The target was heat shock protein Hsp15 from Parvularculaceae.

Target sequence: MTHLPLAARVAPAPPPATQRIDKWLWCARIFRTRTLATKIVAEGSMRLTRGGDTMRVDKPSCLVRPGDRIAFLVGGRLRVLEVRACGLRRGPAREAALLYVDRSPQPASPLNSGKEAPCSRS

Starting binder sequence: QKYKDFKSFEEMYEYLKEQYKKSSGKRKRKYYYLIRTYEYMKKYGFFDENFSYKEFAYMFAEPLNQ

Computed backbone of the complex, before any changes:
Amino acid sequence: MTHLPLAARVAPAPPPATQRIDKWLWCARIFRTRTLATKIVAEGSMRLTRGGDTMRVDKPSCLVRPGDRIAFLVGGRLRVLEVRACGLRRGPAREAALLYVDRSPQPASPLNSGKEAPCSRS
Amino acid sequence: QKYKDFKSFEEMYEYLKEQYKKSSGKRKRKYYYLIRTYEYMKKYGFFDENFSYKEFAYMFAEPLNQ
């Protein structure tokens, strides 16, 4: 008597509109632990671009939202991630990959460039 | 210190473009990556008073020395 079929009442909640950048980075599996994500953000090496404006980010509580671009240096490489969604949880890698689009510059290789495949140029 | 001594980001950028034009194969692809990285860092505001061309040059020298 207490509950109707859950399908009508348990439509998936939308993801949160904003999320702390340290939690987002952890949910997206960019950093292995929340503590590491918090530490890296606090070092002030990240940039957030929103609506054409870019700002330095040094507070782990800074909120991100879909459409933001986060740029930072790690291991001698520039990472540029466009936020697609906030994370409900730190899920498996395939779920985490849906939270962003990777727009980082990539080292070219002959095979990864795709233009000079040995048998397909015709 | 085995890296070129540049006086500005613009001097470094012109050098990278010149080297890209003169090079081929793997070295050309490395210069392309460095040029793209510089352009992205400029776009995303990394080149302010808290970040120097020296830090960029340090980063790019290792990809150049393969």

All structures and binding outcomes here were computed, not measured, with each verdict resting on a prediction of the interface.

Variant 1 made the mutations Y32A/Y33F/T37V in the binder's second helix, and predicted affinity was essentially unchanged. F33 lay against target P105, Q106 and P107 just as the tyrosine had, suggesting that the hydroxyl was dispensable. V37 packed against target L78 and P105, which threonine had only grazed, while position 32 stayed off the interface. The starting sequence remained the working design.

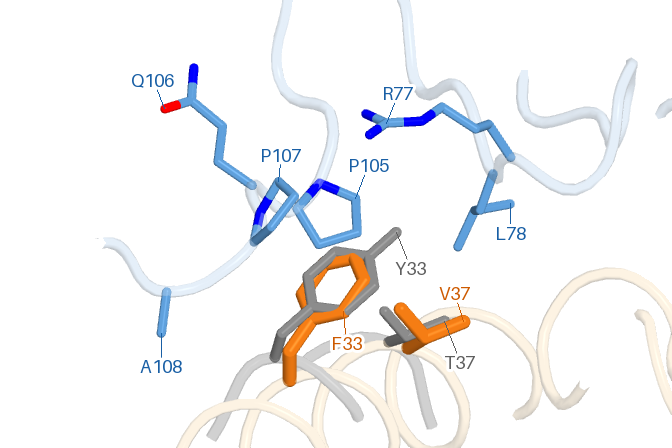
Y33F and T37V near target L78 and P105–P107, with old side chains in gray, new ones in orange and target residues in blue. These views use one predicted model apiece and draw its polar contacts as dashes; the text goes by what most predictions agree on, which may be fewer bonds.

With R36V/Y40N/F46Y, variant 2 decreased predicted affinity and was dropped. It had no reliable pose, so only the old contacts offered clues. Binder R36 had brushed target P105, Y40 had covered L78 and P105, and loop residue F46 had sat among target R47, A71, F72, L73 and L78. A small amide and an added hydroxyl may have suited these largely nonpolar surfaces poorly.

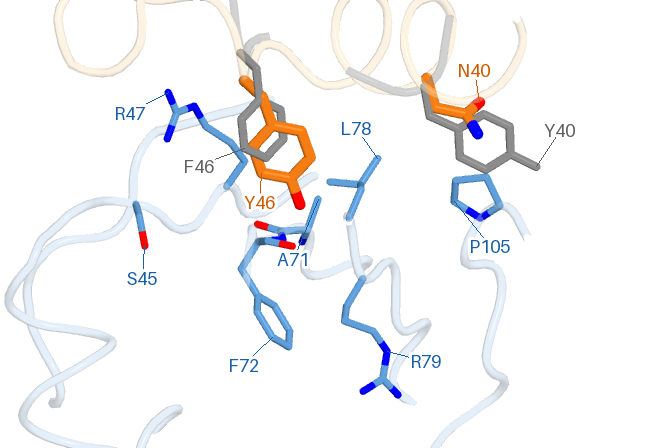
F46Y and Y40N, overlaid on the earlier pose, near target R47, A71, F72, L78 and P105.

Predicted affinity also decreased for variant 3, R29S/K43R/D48F/N50L, which could not be placed with confidence. D48F removed the binder loop's salt bridges to target R47 and R56, a plausible cost. K43R kept a positive charge near target R69, while binder R29 had rested on S109 and N50 had only skimmed R56.

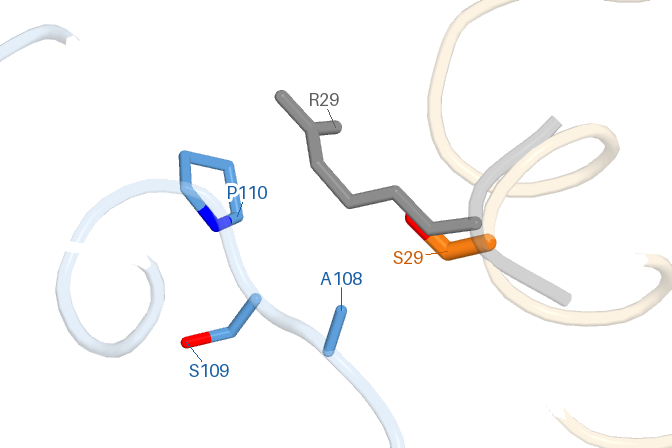
R29S, overlaid on the earlier pose, beside target A108, S109 and P110.

Variant 4, L16A/T37V/Y40V/P63I, increased predicted affinity and became the working design. V37 again packed against target L78 and P105, and V40 kept the tyrosine's contact with L78 but not with P105. Positions 16 and 63 made no steady target contact, though replacing a proline may have stabilized the binder's third helix. T37V had brought no net gain in variant 1, so it could not simply take the credit.

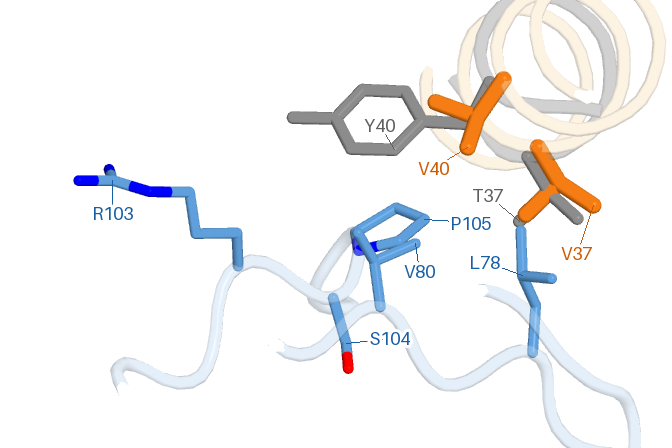
Y40V and T37V near target L78, V80 and P105.

Y33S/G45A/F46R, variant 5, sharply decreased predicted affinity and left no dependable pose. It removed the binder rings that had met target P105–P107 and the patch around A71, and introduced a positive charge where F46 had touched target R47. Binder G45 had made a backbone hydrogen bond with R47, which alanine may have disturbed by restricting the loop.

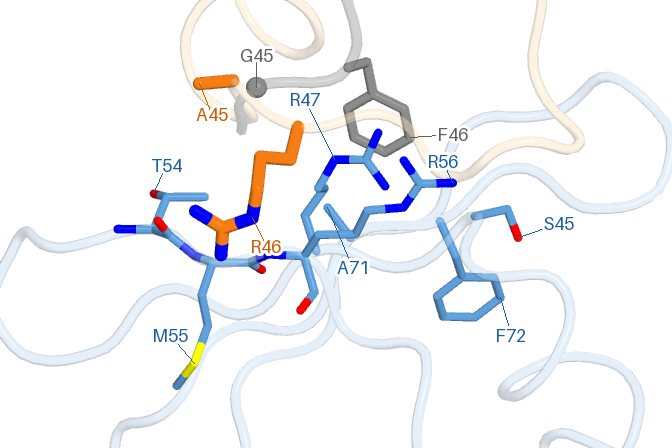
F46R and G45A, overlaid on the earlier pose, near target R47, R56, A71 and F72.

A large decrease in predicted affinity followed M41P/G45A in variant 6, whose binding mode was uncertain. Binder M41 had packed against target L73 and L78. Proline lacks both that reach and the backbone NH a helix needs, so it probably distorted helix 2, although the loss of G45 could also have contributed.

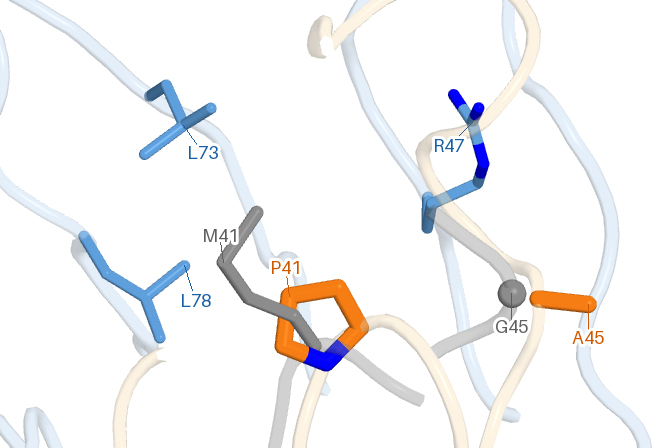
M41P and G45A, overlaid on the earlier pose, near target R47, L73 and L78.

Variant 7 carried V37Y/F46K, and predicted affinity decreased steeply. No convincing complex emerged. Tyrosine may have been too bulky where binder V37 met target L78 and P105, and lysine would have brought a charge into the hydrophobic site beside target R47.

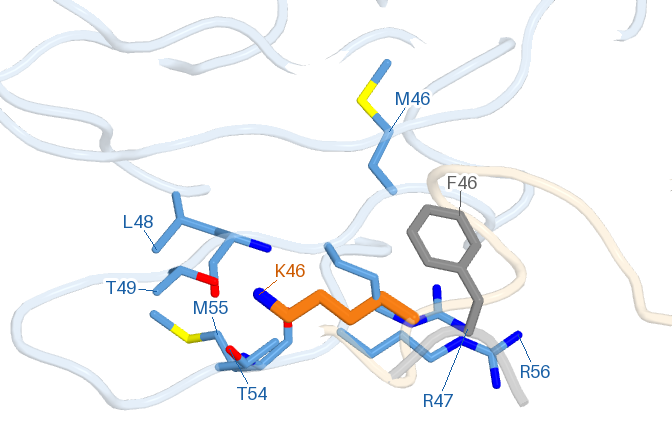
F46K, overlaid on the earlier pose, near target R47, T49, T54 and R56.

For variant 8, R36Y/Y44H/F46E, predicted affinity decreased greatly, again without a trustworthy pose. Binder Y44 had spread across target R47, T49, R69, A71 and V80, a surface that the smaller, more polar histidine would probably cover less well. Glutamate at 46 complemented target R47 in charge but could hardly replace a ring's packing. Binder R36 had made only marginal contact.

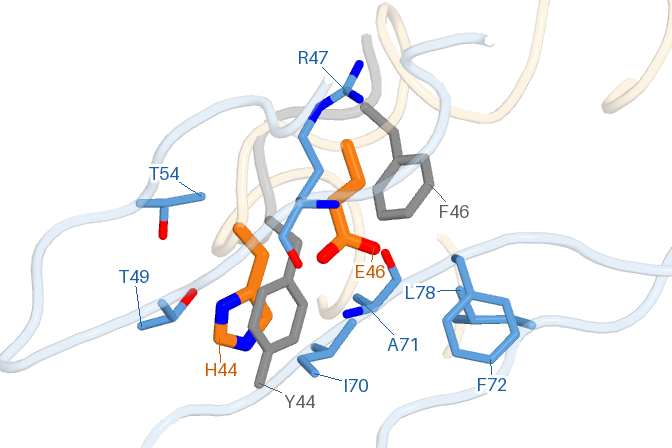
Y44H and F46E, overlaid on the earlier pose, near target R47, T49, A71, F72 and L78.

Variant 9, Y33F/Y44F, increased predicted affinity and was carried forward. Both rings kept their target partners: P105–P107 for F33, and R47, T49, R69, A71 and V80 for F44. Removing the hydroxyls may have made the rings cheaper to bury. Y44 had hydrogen-bonded to target R69 in the starting design, but that bond was apparently not essential.

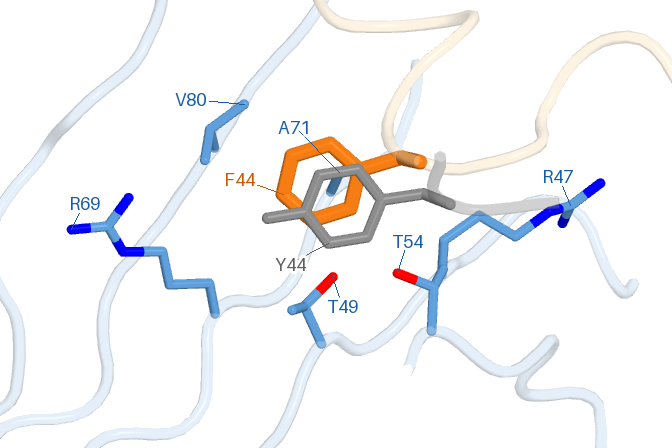
Y44F among target R47, T49, R69, A71 and V80.

Predicted affinity increased with R27L/Y38L/Y58E, making variant 10 the working design. None of these binder positions in helices 2 and 3 touched the target steadily before or after, and binder F51 lost its contact with target L73. The contacts did not explain the gain.

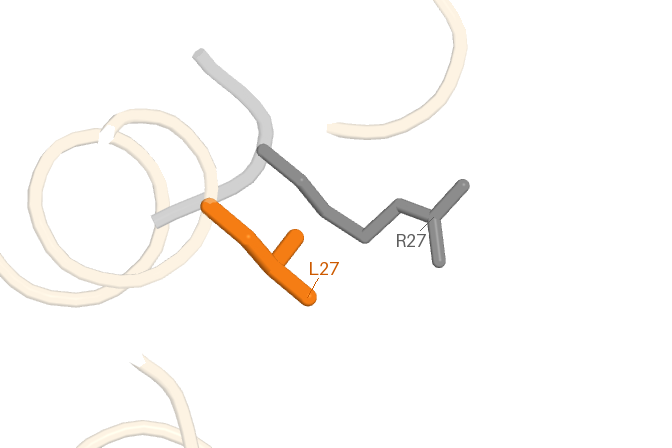
R27L, with no target residue close enough to be drawn.

Variant 11, R29E/E62K, left predicted affinity about level and was not kept. Binder R29 had packed against target A108, whereas glutamate only brushed S109. K62 lost the glutamate's faint contact with target G75 and G76. Tolerance of both charge reversals suggested that these positions were peripheral in this design.

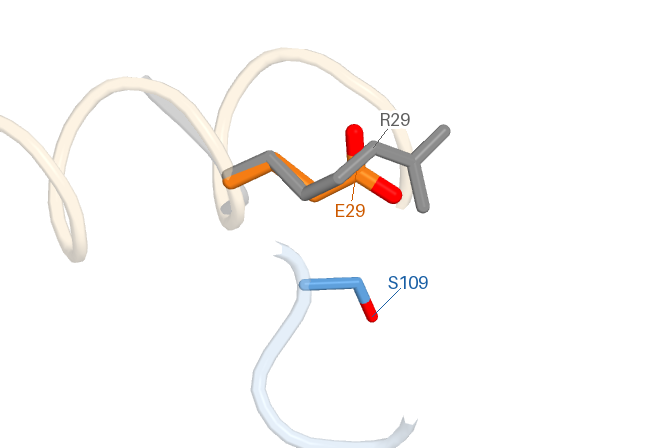
R29E near target S109, with the old binder overlaid on the new pose.

R29W/F46D/D48H caused a large decrease in predicted affinity in variant 12, and no pose was credible. Binder F46 gave way to a short, charged side chain, and D48H removed a salt bridge to target R47. These seemed likelier causes than the tryptophan at 29, near target A108, though the effects were not separated.

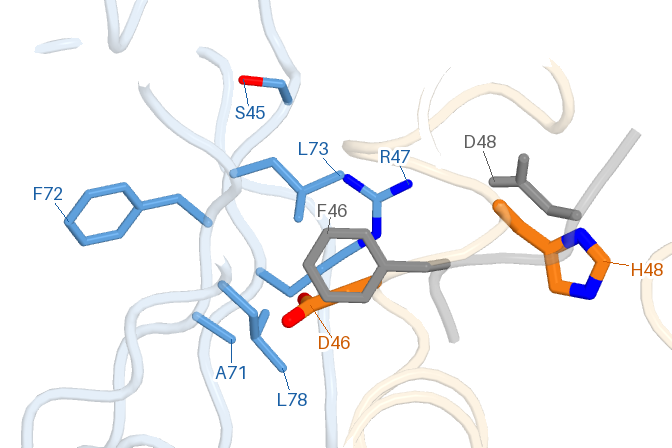
F46D and D48H, overlaid on the earlier pose, near target R47, A71, F72, L73 and L78.

Little changed in predicted affinity with variant 13, R29K/E62S, so the working design stood. Binder K29 no longer met target A108, and S62 did not reach G75 or G76. As in variant 11, those edge contacts appeared expendable.

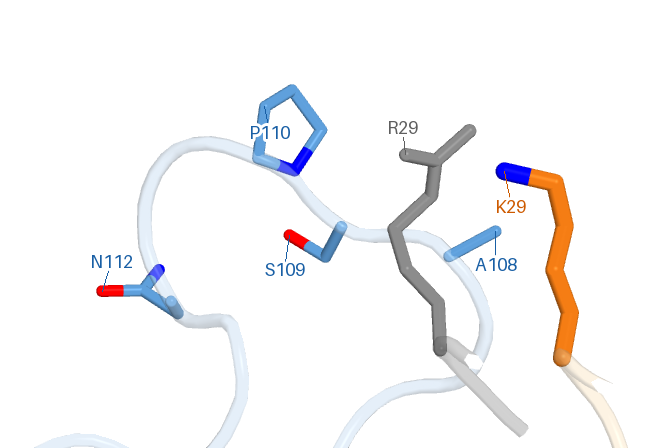
R29K near target A108, S109 and P110.

Variant 14, F33I/F44L, decreased predicted affinity. I33 held on to target Q106 and P107 but lost P105, while L44 left the ring's broad footprint and touched only target T54. New contacts from binder F56 to target L73 and from binder I63 to target G76 did not compensate. Hydrophobicity alone seemed insufficient, with a flat ring mattering at one or both sites.

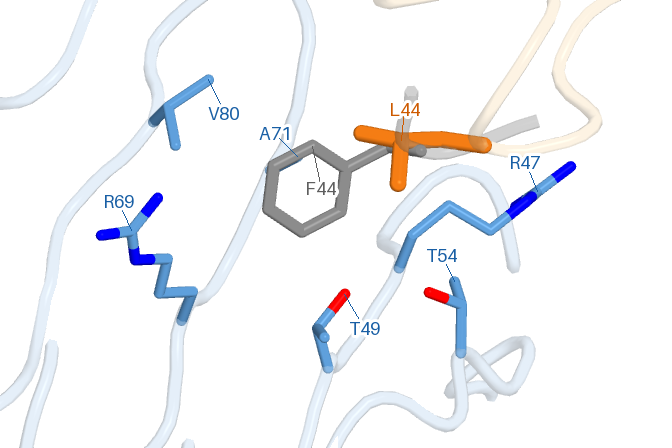
F44L near target R47, T49, T54, R69, A71 and V80.

Predicted affinity decreased drastically for variant 15, F33D/F44A/F46L, which had no well-defined pose. The binder lost its rings against both the target's P105–P107 loop and the strands around A71. Aspartate, alanine and leucine presumably could not cover those surfaces.

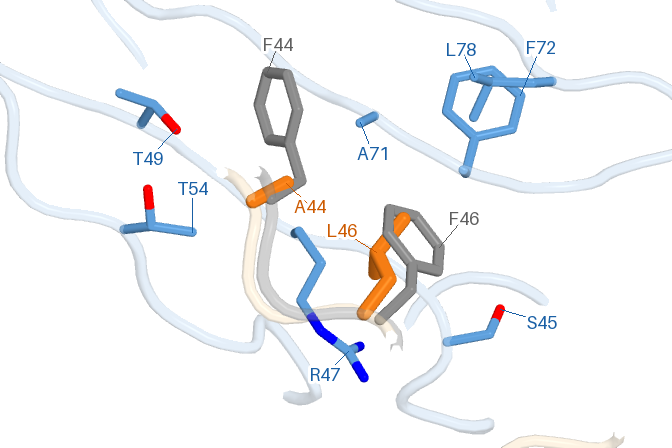
F46L and F44A, overlaid on the earlier pose, near target R47, T49, A71, F72 and L78.

In variant 16, N50P/L64M, predicted affinity increased, and both mutations entered the working design. Neither position contacted the target steadily, but the interface shifted. Binder F51 regained target L73 and binder E62 formed a salt bridge with target R77, while binder F46 lost L73 and D48 lost its bridge to R47. Proline may have stiffened the binder's loop in a useful shape, though L64M in helix 3 could also have been responsible.

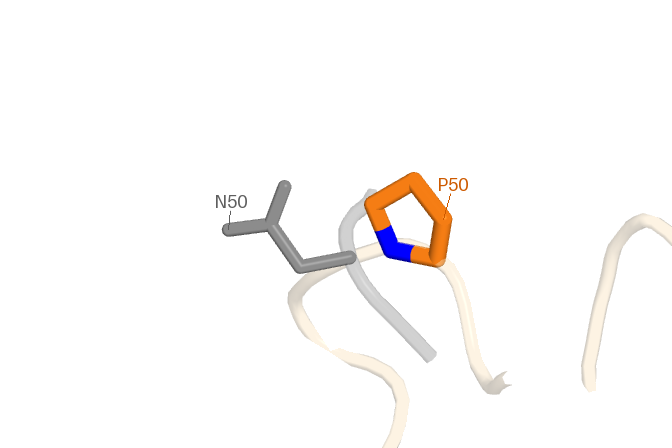
N50P, with no target residue close enough to be drawn.

Variant 17, V37L/F46L/E49D/Q66A, strongly decreased predicted affinity and was set aside. L46 touched only target R47, giving up the ring's contacts with A71, F72 and L78. L37 still packed against target L78 and P105, D49 kept the salt bridges to R47 and R56, and A66 lost only a faint contact with R77. Elsewhere, the binder's M41–L73, F44–R47 and E62–R77 contacts with the target disappeared, and binder K43 came close to the like-charged target R69, although binder E55 gained L73. F46L was the likeliest cause, but it was not tested alone.

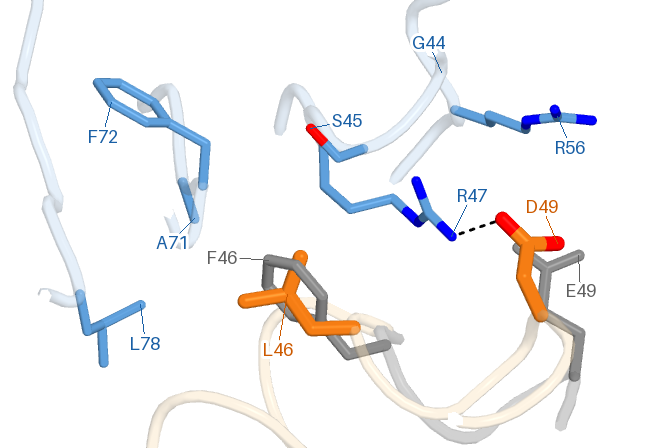
F46L and E49D near target R47, R56, A71, F72 and L78.

Variant 16 was the best design overall, with a confidently modelled interface and far higher predicted affinity than the start. It carried L16A/R27L/Y33F/T37V/Y38L/Y40V/Y44F/N50P/Y58E/P63I/L64M.

Final binder sequence: QKYKDFKSFEEMYEYAKEQYKKSSGKLKRKYYFLIRVLEVMKKFGFFDEPFSYKEFAEMFAEIMNQ

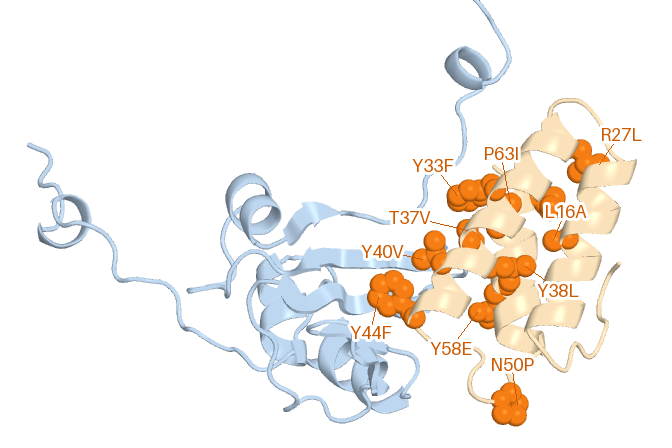
The whole final complex, with the target in pale blue, the binder in pale orange and side chains that differ from the start as orange spheres.

For this target, the predictions favored flat, nonpolar rings at three binder positions: F46 against target R47, A71, F72 and L78, F44 across the neighboring strand surface, and F33 on P105–P107. Between them, compact V37 and V40 covered target L78 and P105, and M41 reached L73 and L78. Binder F51 on target L73 and M59 on G76 extended the packing. Polar contacts lined the rim, with binder E49 paired to target R47 and R56, E62 to R77, and R36 hydrogen-bonded to the Q106 backbone, though E62 had been replaceable before its salt bridge formed.

The predictions disfavored every variant that replaced F46, whether with a charged residue, leucine or tyrosine. They also went against variants with smaller side chains in place of the rings at 33 and 44, residues larger than valine at 37, proline at 41, alanine at 45 or no acid at 48. Because mutations always came in groups, these preferences were inferred from patterns rather than shown one residue at a time.